A minibinder on the strand surface of UPF0311 protein Plav_1791

The surface that the binder covers on its target, the bacterial UPF0311 protein Plav_1791, is built mostly from β-strands. It mixes small residues, which leave backbone within reach, with polar and charged side chains. The binder, a helical protein of 93 residues, meets it with helices 3 and 4. All structures and binding outcomes here are predictions from modelled complexes, not measurements.

Target sequence: MKLVPLMKIHVLVASPFDIGDTTHGKRLVANITGGAFEGNRLTGTVCSSGADWIVIDSENLGHIDVRIVLQTNDGAHIYVHYTGFLEYNDKFVTAALSGGETKIGDSYFLSQLRFETGAEKYKWLNRVLGVGEGRVYPGGIEYQVYEQAHD

Starting design: GLLTVDEAVEALSSLAGLSPEDRATLERIMKAVEKEDRKPTVKEIGEIATAFKRSPNVSKDQAFQLRSALSAAENFEGMMLVMNKFERLLAAQ

Modelled complex:
Amino acid sequence: MKLVPLMKIHVLVASPFDIGDTTHGKRLVANITGGAFEGNRLTGTVCSSGADWIVIDSENLGHIDVRIVLQTNDGAHIYVHYTGFLEYNDKFVTAALSGGETKIGDSYFLSQLRFETGAEKYKWLNRVLGVGEGRVYPGGIEYQVYEQAHD
Amino acid sequence: GLLTVDEAVEALSSLAGLSPEDRATLERIMKAVEKEDRKPTVKEIGEIATAFKRSPNVSKDQAFQLRSALSAAENFEGMMLVMNKFERLLAAQ
């Protein structure tokens, strides 16, 4: 198995709504306000739609669950659903609160991604199993996204 | 204060080293957004980002960050806040 670079994506995230401690854990909802993506086969912006439906468990591990829409420069729409884990360690929290940034690997920050689209040019995405690694950048989250492929 | 459209186009074109064609694209889009008092479209954002990406004094990362910031602009004033911040970034390097 190999990982083939798919795209870099910035996801702009609003200040989260703090739902509090629920039967599912500590719930936060962070609306998506925009962003951009760029890769060899697709480039465009993140629509101001969707959110990260975050649960923080009793061990301070974040369970991210994100649904967004991408719009390509040529007008296609791509639905993305990604889930993953985010360790709320001191580096992550400090950067997020101060408007700073982290490096890839400063915290455990990994995700898996699925894509859906009816646009003929991009329908190959419907069969892509994506993985991503993230970091905080000022204003949001940066992901480096890869597709899984056979050797 | 914020630069006007004409001031921003002149400053950004000079700082980035935009070609005459890319300067004209930037001016056309910014004036259209101003006239209609709307957010820029995804196509317009792409044209702006591409113009800066191929200019000599803007890095790939700077052009990508500009694209991301413009996607969150809600109207003409939002776009101008983004473009003024970008001008200050280029002027400082």

On helix 4 of the binder, Phe64 lies across target Lys8, His10, Ala36, Phe37 and Glu38, while binder Asp61 and Lys53 form salt bridges to that lysine and glutamate, respectively. Binder Arg67, Ser68 and Ser71 gather around target Gly35 and Ala36, and binder Val42 rests on target Gln71. Each mutant is made from, and compared with, the best design so far, called the incumbent. All substitutions are in the binder.

1. Asp6Glu + Ala72Ile alters a helix 1 residue with no lasting target contact and a helix 4 alanine that grazes target Leu12 and Thr33. Here the pair raises predicted binding, and the mutant becomes the incumbent. Glu6 stays free of the target, Ile72 settles against target Thr33, and binder Ser68 gains a hydrogen bond to target His10. The larger nonpolar side chain plausibly covers surface that alanine hardly reaches, although neither substitution is tested alone.

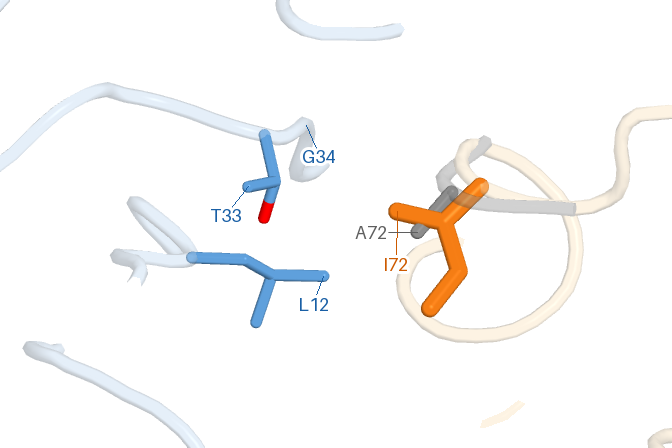
Ala72Ile, with the old side chain in gray, the new one in orange, and target Leu12, Thr33 and Gly34 in blue. Here and below, any dashes link polar atoms that lie close in one sampled model; the discussion ignores those that don't recur across predictions.

2. Val42Ala trims the helix 3 side chain that rests on target Gln71. In summary, the prediction is a large setback, and the substitution is dropped. The model finds no reliable placement for the binder. Valine's two methyl groups probably supply a close fit against the glutamine that alanine cannot reproduce.

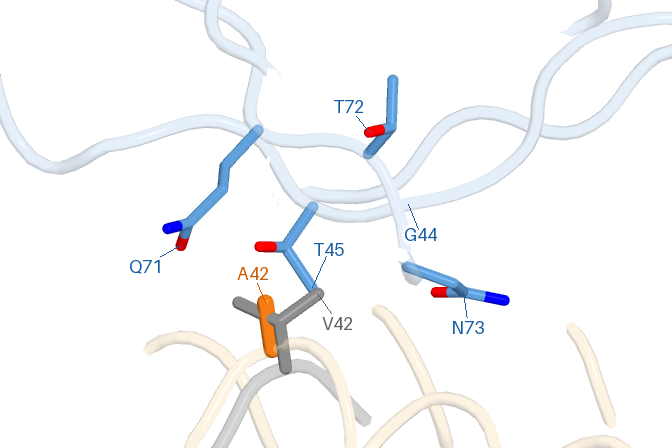
Val42Ala beside target Thr45, Gln71 and Asn73.

3. Val42Pro + Lys53Arg replaces the same valine and the helix 3 lysine paired with target Glu38. Modelled binding deteriorates sharply versus the incumbent, which is retained. The docking is too uncertain to give contacts. Arginine preserves the charge, whereas proline changes the packing shape and removes a backbone NH, so proline is the likelier cause, though the two are not separated.

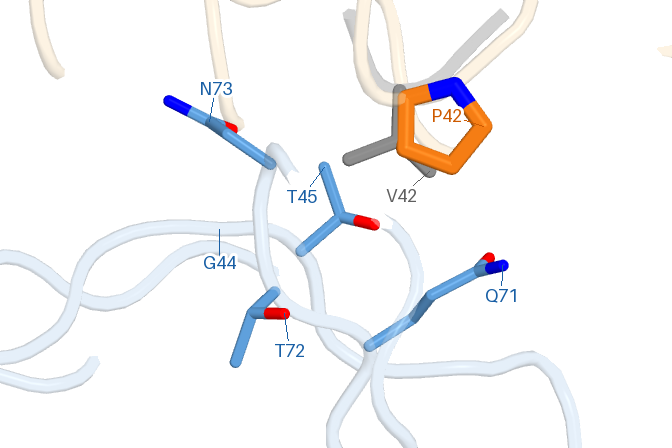
Val42Pro near target Gly44, Thr45 and Gln71.

4. Phe64Tyr adds a hydroxyl to the helix 4 ring that spans target Lys8 to His10 and Ala36 to Glu38. Should this substitution be made, recognition of the target is expected to deteriorate greatly, so phenylalanine stays. No dependable complex emerges. The ring's seat across these strands may offer neither room nor a hydrogen-bond partner for an added polar group.

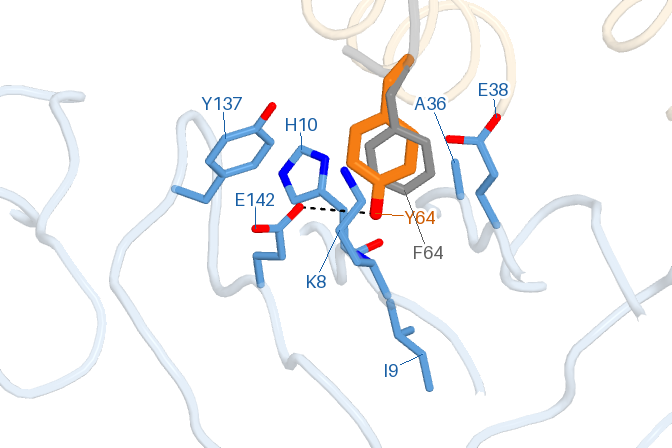
Phe64Tyr among target Lys8, Ile9, His10, Ala36 and Glu38.

5. Gln65Asp shortens a helix 4 residue that brushes target His10 and gives it a negative charge. The prediction places this mutant far above the incumbent, which it replaces. Asp65 makes only glancing contact with target His10 and Tyr137, too little to explain the gain. A compact carboxylate may suit these neighbours, since both can donate hydrogen bonds.

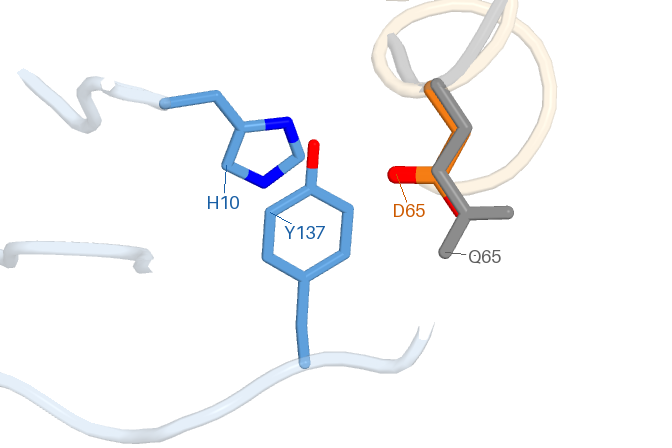
Gln65Asp with target His10 and Tyr137.

6. Thr50Asn + Gln62Ser + Ser68Val + Ile72Gln changes two residues without stable target contacts, the serine hydrogen-bonded to target His10, and the isoleucine on target Thr33. For this set, computed binding is much lower, and none of it is kept. Val68 touches target His10, Leu12 and Ala36 but has no hydroxyl for the hydrogen bond. Gln72 meets target Leu12 and bonds to the backbone of target Thr33. Meanwhile, binder Phe64 and Ser71 lose their packing against target Ile9 and Gly35, respectively. The new contacts may thus come at the cost of how helix 4 sits as a whole.

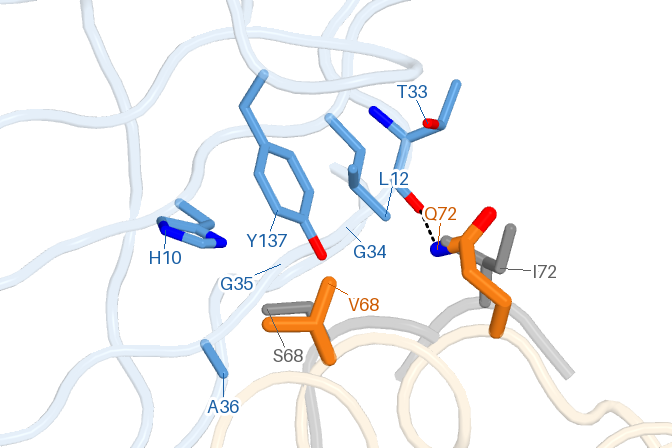
Ser68Val and Ile72Gln facing target His10, Leu12, Thr33 and Ala36.

7. Ala11Val + Thr50Asn + Asp65Tyr + Ser68Val alters two positions that do not engage the target, together with the aspartate near target His10 and Tyr137 and the serine bonded to that histidine. Here the combination greatly lowers predicted binding and is discarded. Its bound position is unresolved. Exchanging two small polar side chains for bulkier ones may crowd the histidine. Thr50Asn and Ser68Val also occur in mutant 6, but neither is isolated.

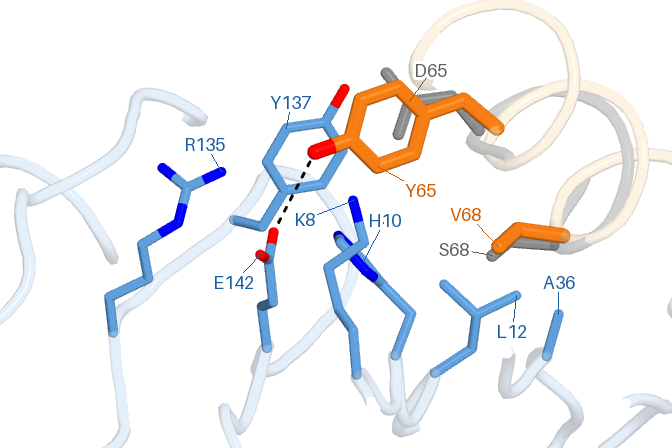
Ser68Val and Asp65Tyr near target His10, Leu12 and Tyr137.

8. Ser71Val replaces the helix 4 serine that hydrogen-bonds to the backbone of target Gly35 and lies against that glycine and target Thr45. The computed result amounts to a large setback, and serine is retained. The binder cannot be placed with confidence. Glycine leaves its backbone accessible to a small hydroxyl-bearing residue, and valine probably both forfeits the bond and obstructs that close approach.

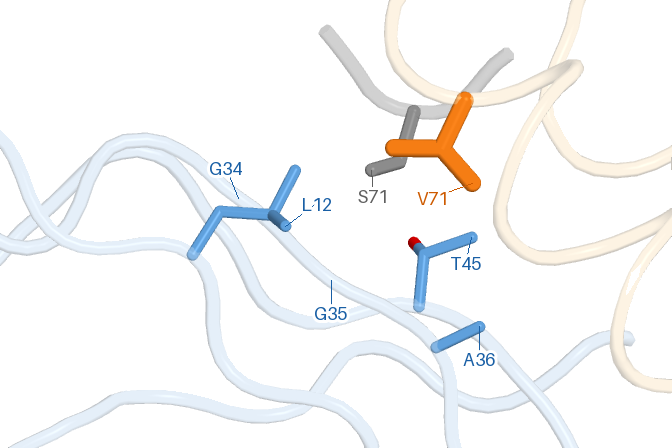
Ser71Val over target Gly34, Gly35, Ala36 and Thr45.

9. Leu2Val + Asp65Tyr + Ser68Val + Ile72Gly changes a loop residue with no steady partner on the target, the aspartate and serine beside target His10, and the isoleucine on target Thr33. Predicted binding deteriorates steeply versus the incumbent, which stands. The model yields no trustworthy interface. Beyond the possible crowding shared with mutant 7, glycine removes a packing side chain and tends to destabilize helices, so several causes may combine.

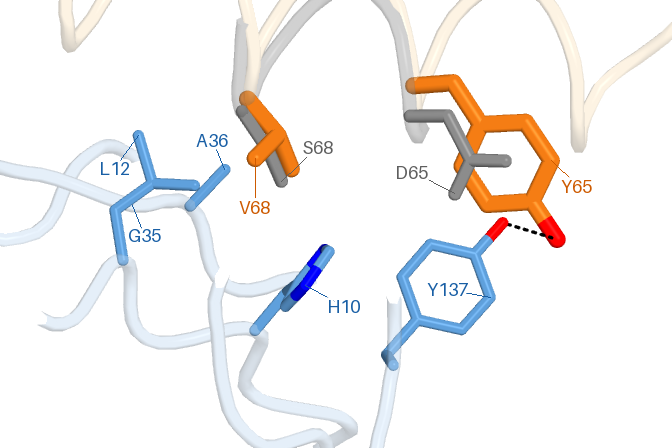
Ser68Val and Asp65Tyr with target His10, Gly35, Ala36 and Tyr137.

10. Lys53Asn + Arg67Leu removes two positive charges: the lysine paired with target Glu38, and the helix 4 arginine that covers target Ala36 and bonds to target Asn73. Should both be made, recognition is predicted to deteriorate, so neither is adopted. Leu67 still covers the alanine, but the salt bridge and hydrogen bond vanish. Binder Val42 and Phe64 also lose touch with target Thr45 and Ile9, respectively. These losses appear to outweigh the new packing and hydrogen bond between binder Asp65 and target Tyr137.

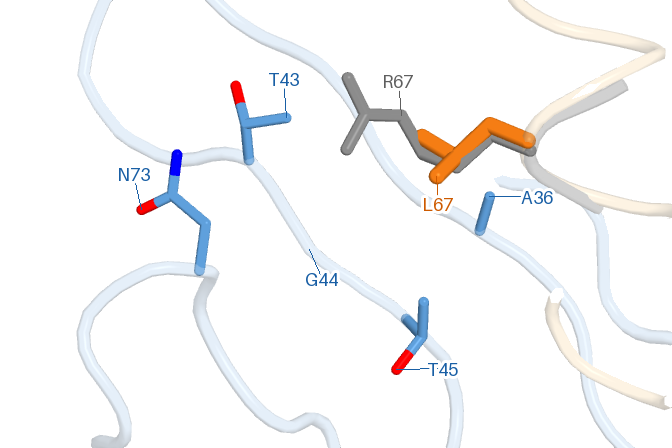
Arg67Leu beside target Ala36, Thr45 and Asn73.

11. Leu3Met changes a loop residue near the binder's N-terminus that has no persistent target contact. Modelling places the mutant about level with the incumbent, which is kept. Methionine likewise stays off the target, consistent with a conservative exchange outside the interface.

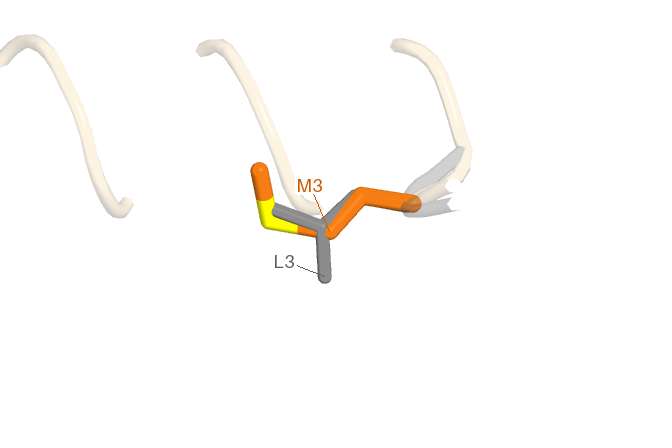
Leu3Met, with no target residue near enough to be drawn.

12. Asn57Leu puts a nonpolar side chain in place of a polar loop residue that does not engage the target. For this mutant, predicted binding is essentially steady, and the incumbent remains. Leu57 finds no partner on the target, which presumably leaves its hydrophobic surface nothing to contribute.

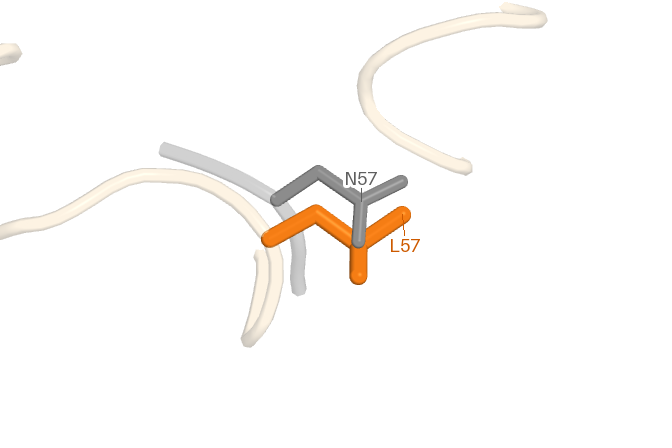
Asn57Leu, with no target residue within drawing range.

13. Ile45Leu + Gly46Leu + Lys53Met + Phe64Trp alters three helix 3 residues, which respectively lean on target Thr45, skim target Asn73 and pair with target Glu38, as well as the ring spanning the strands. Here the substitutions lower modelled binding severely and are rejected. No convincing bound arrangement is found. The lost charge and added bulk could each contribute. A poor fit for tryptophan would agree with mutant 4, but is not shown separately.

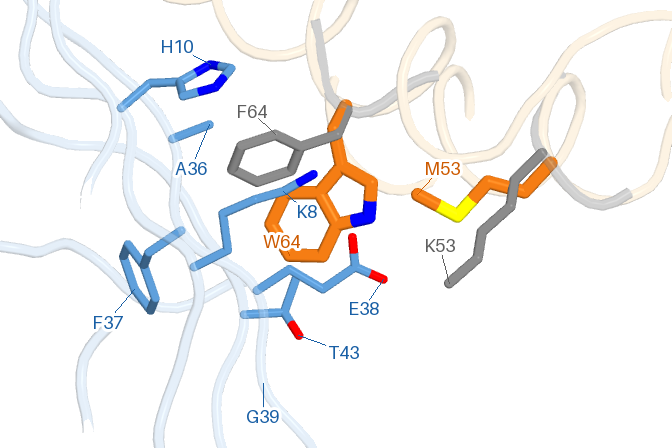
Phe64Trp and Lys53Met, laid onto the earlier design's pose, with target Lys8, His10, Phe37 and Glu38.

14. Ser14Ala + Ala49Val + Met79Leu + Leu81Lys changes residues in helices 1, 3 and 5, none in sustained contact with the target. In sum, the prediction is an improvement, and all four pass into the new incumbent. The new side chains also stay off the target, but binder Asp65 now packs against and hydrogen-bonds to target Tyr137, while binder Arg67 loses its bond to target Asn73. The substitutions may act indirectly through helix stability or packing. The tyrosine bond is at most a partial explanation, since mutant 10 also forms it.

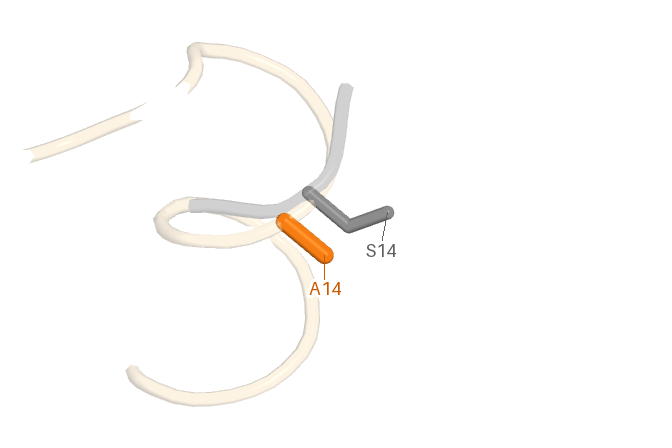
Ser14Ala, with no target residue close enough to appear.

15. Val42Met lengthens the helix 3 side chain, which now lies against target Thr45 and Gln71. The calculation places it far below the incumbent, so valine stays. Met42 keeps the glutamine contact, but both it and binder Ile45 lose target Thr45. Taken with the alanine and proline mutants, this suggests that the site needs valine's compact, branched shape as well as its nonpolar character.

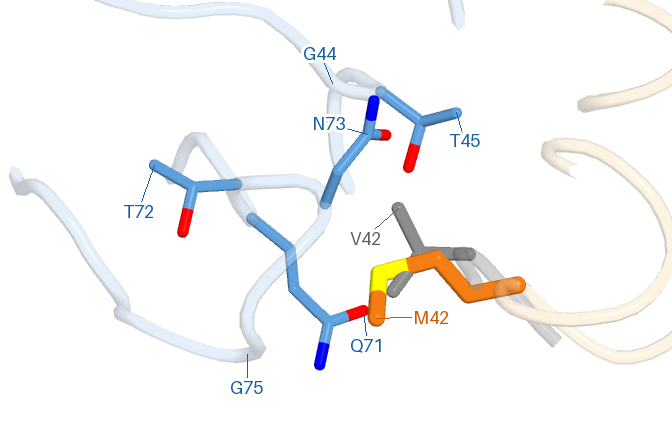
Val42Met next to target Thr45, Gln71 and Asn73.

16. Val42His + Arg67Trp + Ser68Met + Ile72Ser replaces that valine, the arginine on target Ala36, the serine bonded to target His10, and the isoleucine now resting on target Leu12. For this mutant, expected binding is far lower, and the incumbent is unchanged. Its contacts cannot be read reliably. Three larger side chains probably disturb closely fitted sites while serine gives up nonpolar packing at position 72, but their separate effects are unknown.

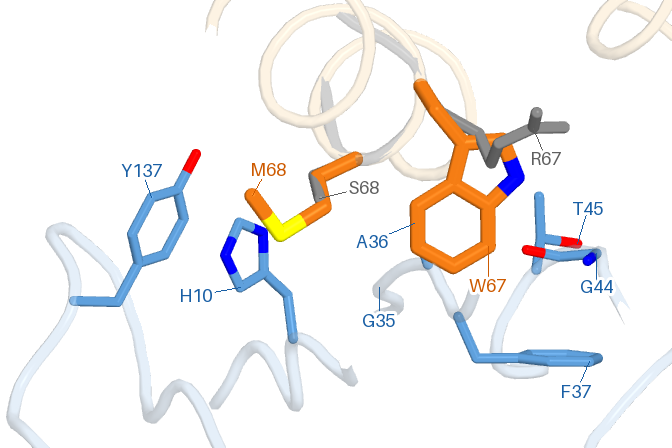
Arg67Trp and Ser68Met, laid onto the earlier design's pose, with target His10, Gly35, Ala36 and Thr45.

The best design overall is mutant 14, which is predicted to bind far better than the starting design. It carries Asp6Glu + Ser14Ala + Ala49Val + Gln65Asp + Ala72Ile + Met79Leu + Leu81Lys.

Final design: GLLTVEEAVEALSALAGLSPEDRATLERIMKAVEKEDRKPTVKEIGEIVTAFKRSPNVSKDQAFDLRSALSIAENFEGLMKVMNKFERLLAAQ

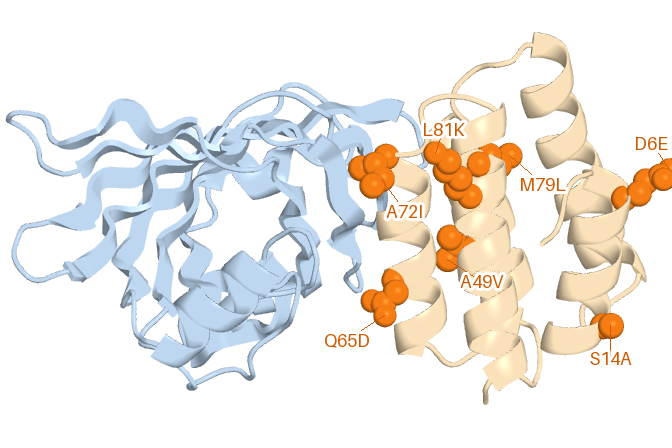
The whole final complex, with the target in pale blue, the binder in pale orange, and side chains that differ from the start as orange spheres.

The predictions favor a binder whose side chains are closely sized to this strand surface. Single substitutions give the clearest support at four binder positions: valine at 42 against target Thr45 and Gln71, phenylalanine at 64 across the strands bearing target His10 and Ala36, aspartate at 65 beside target Tyr137, and serine at 71 bonded to the backbone of target Gly35. Combined substitutions give weaker support for serine at 68 on target His10, isoleucine at 72 near target Leu12 and Thr33, and lysine at 53 opposite target Glu38. Binder Ile45, Asp61 and Arg67 complete the modelled interface at target Thr45, Lys8 and Ala36, respectively, though none is tested alone. The predictions disfavor shrinking or lengthening binder Val42, enlarging the Phe64 ring, and trading the small polar residues of helix 4 for bulkier, more hydrophobic ones.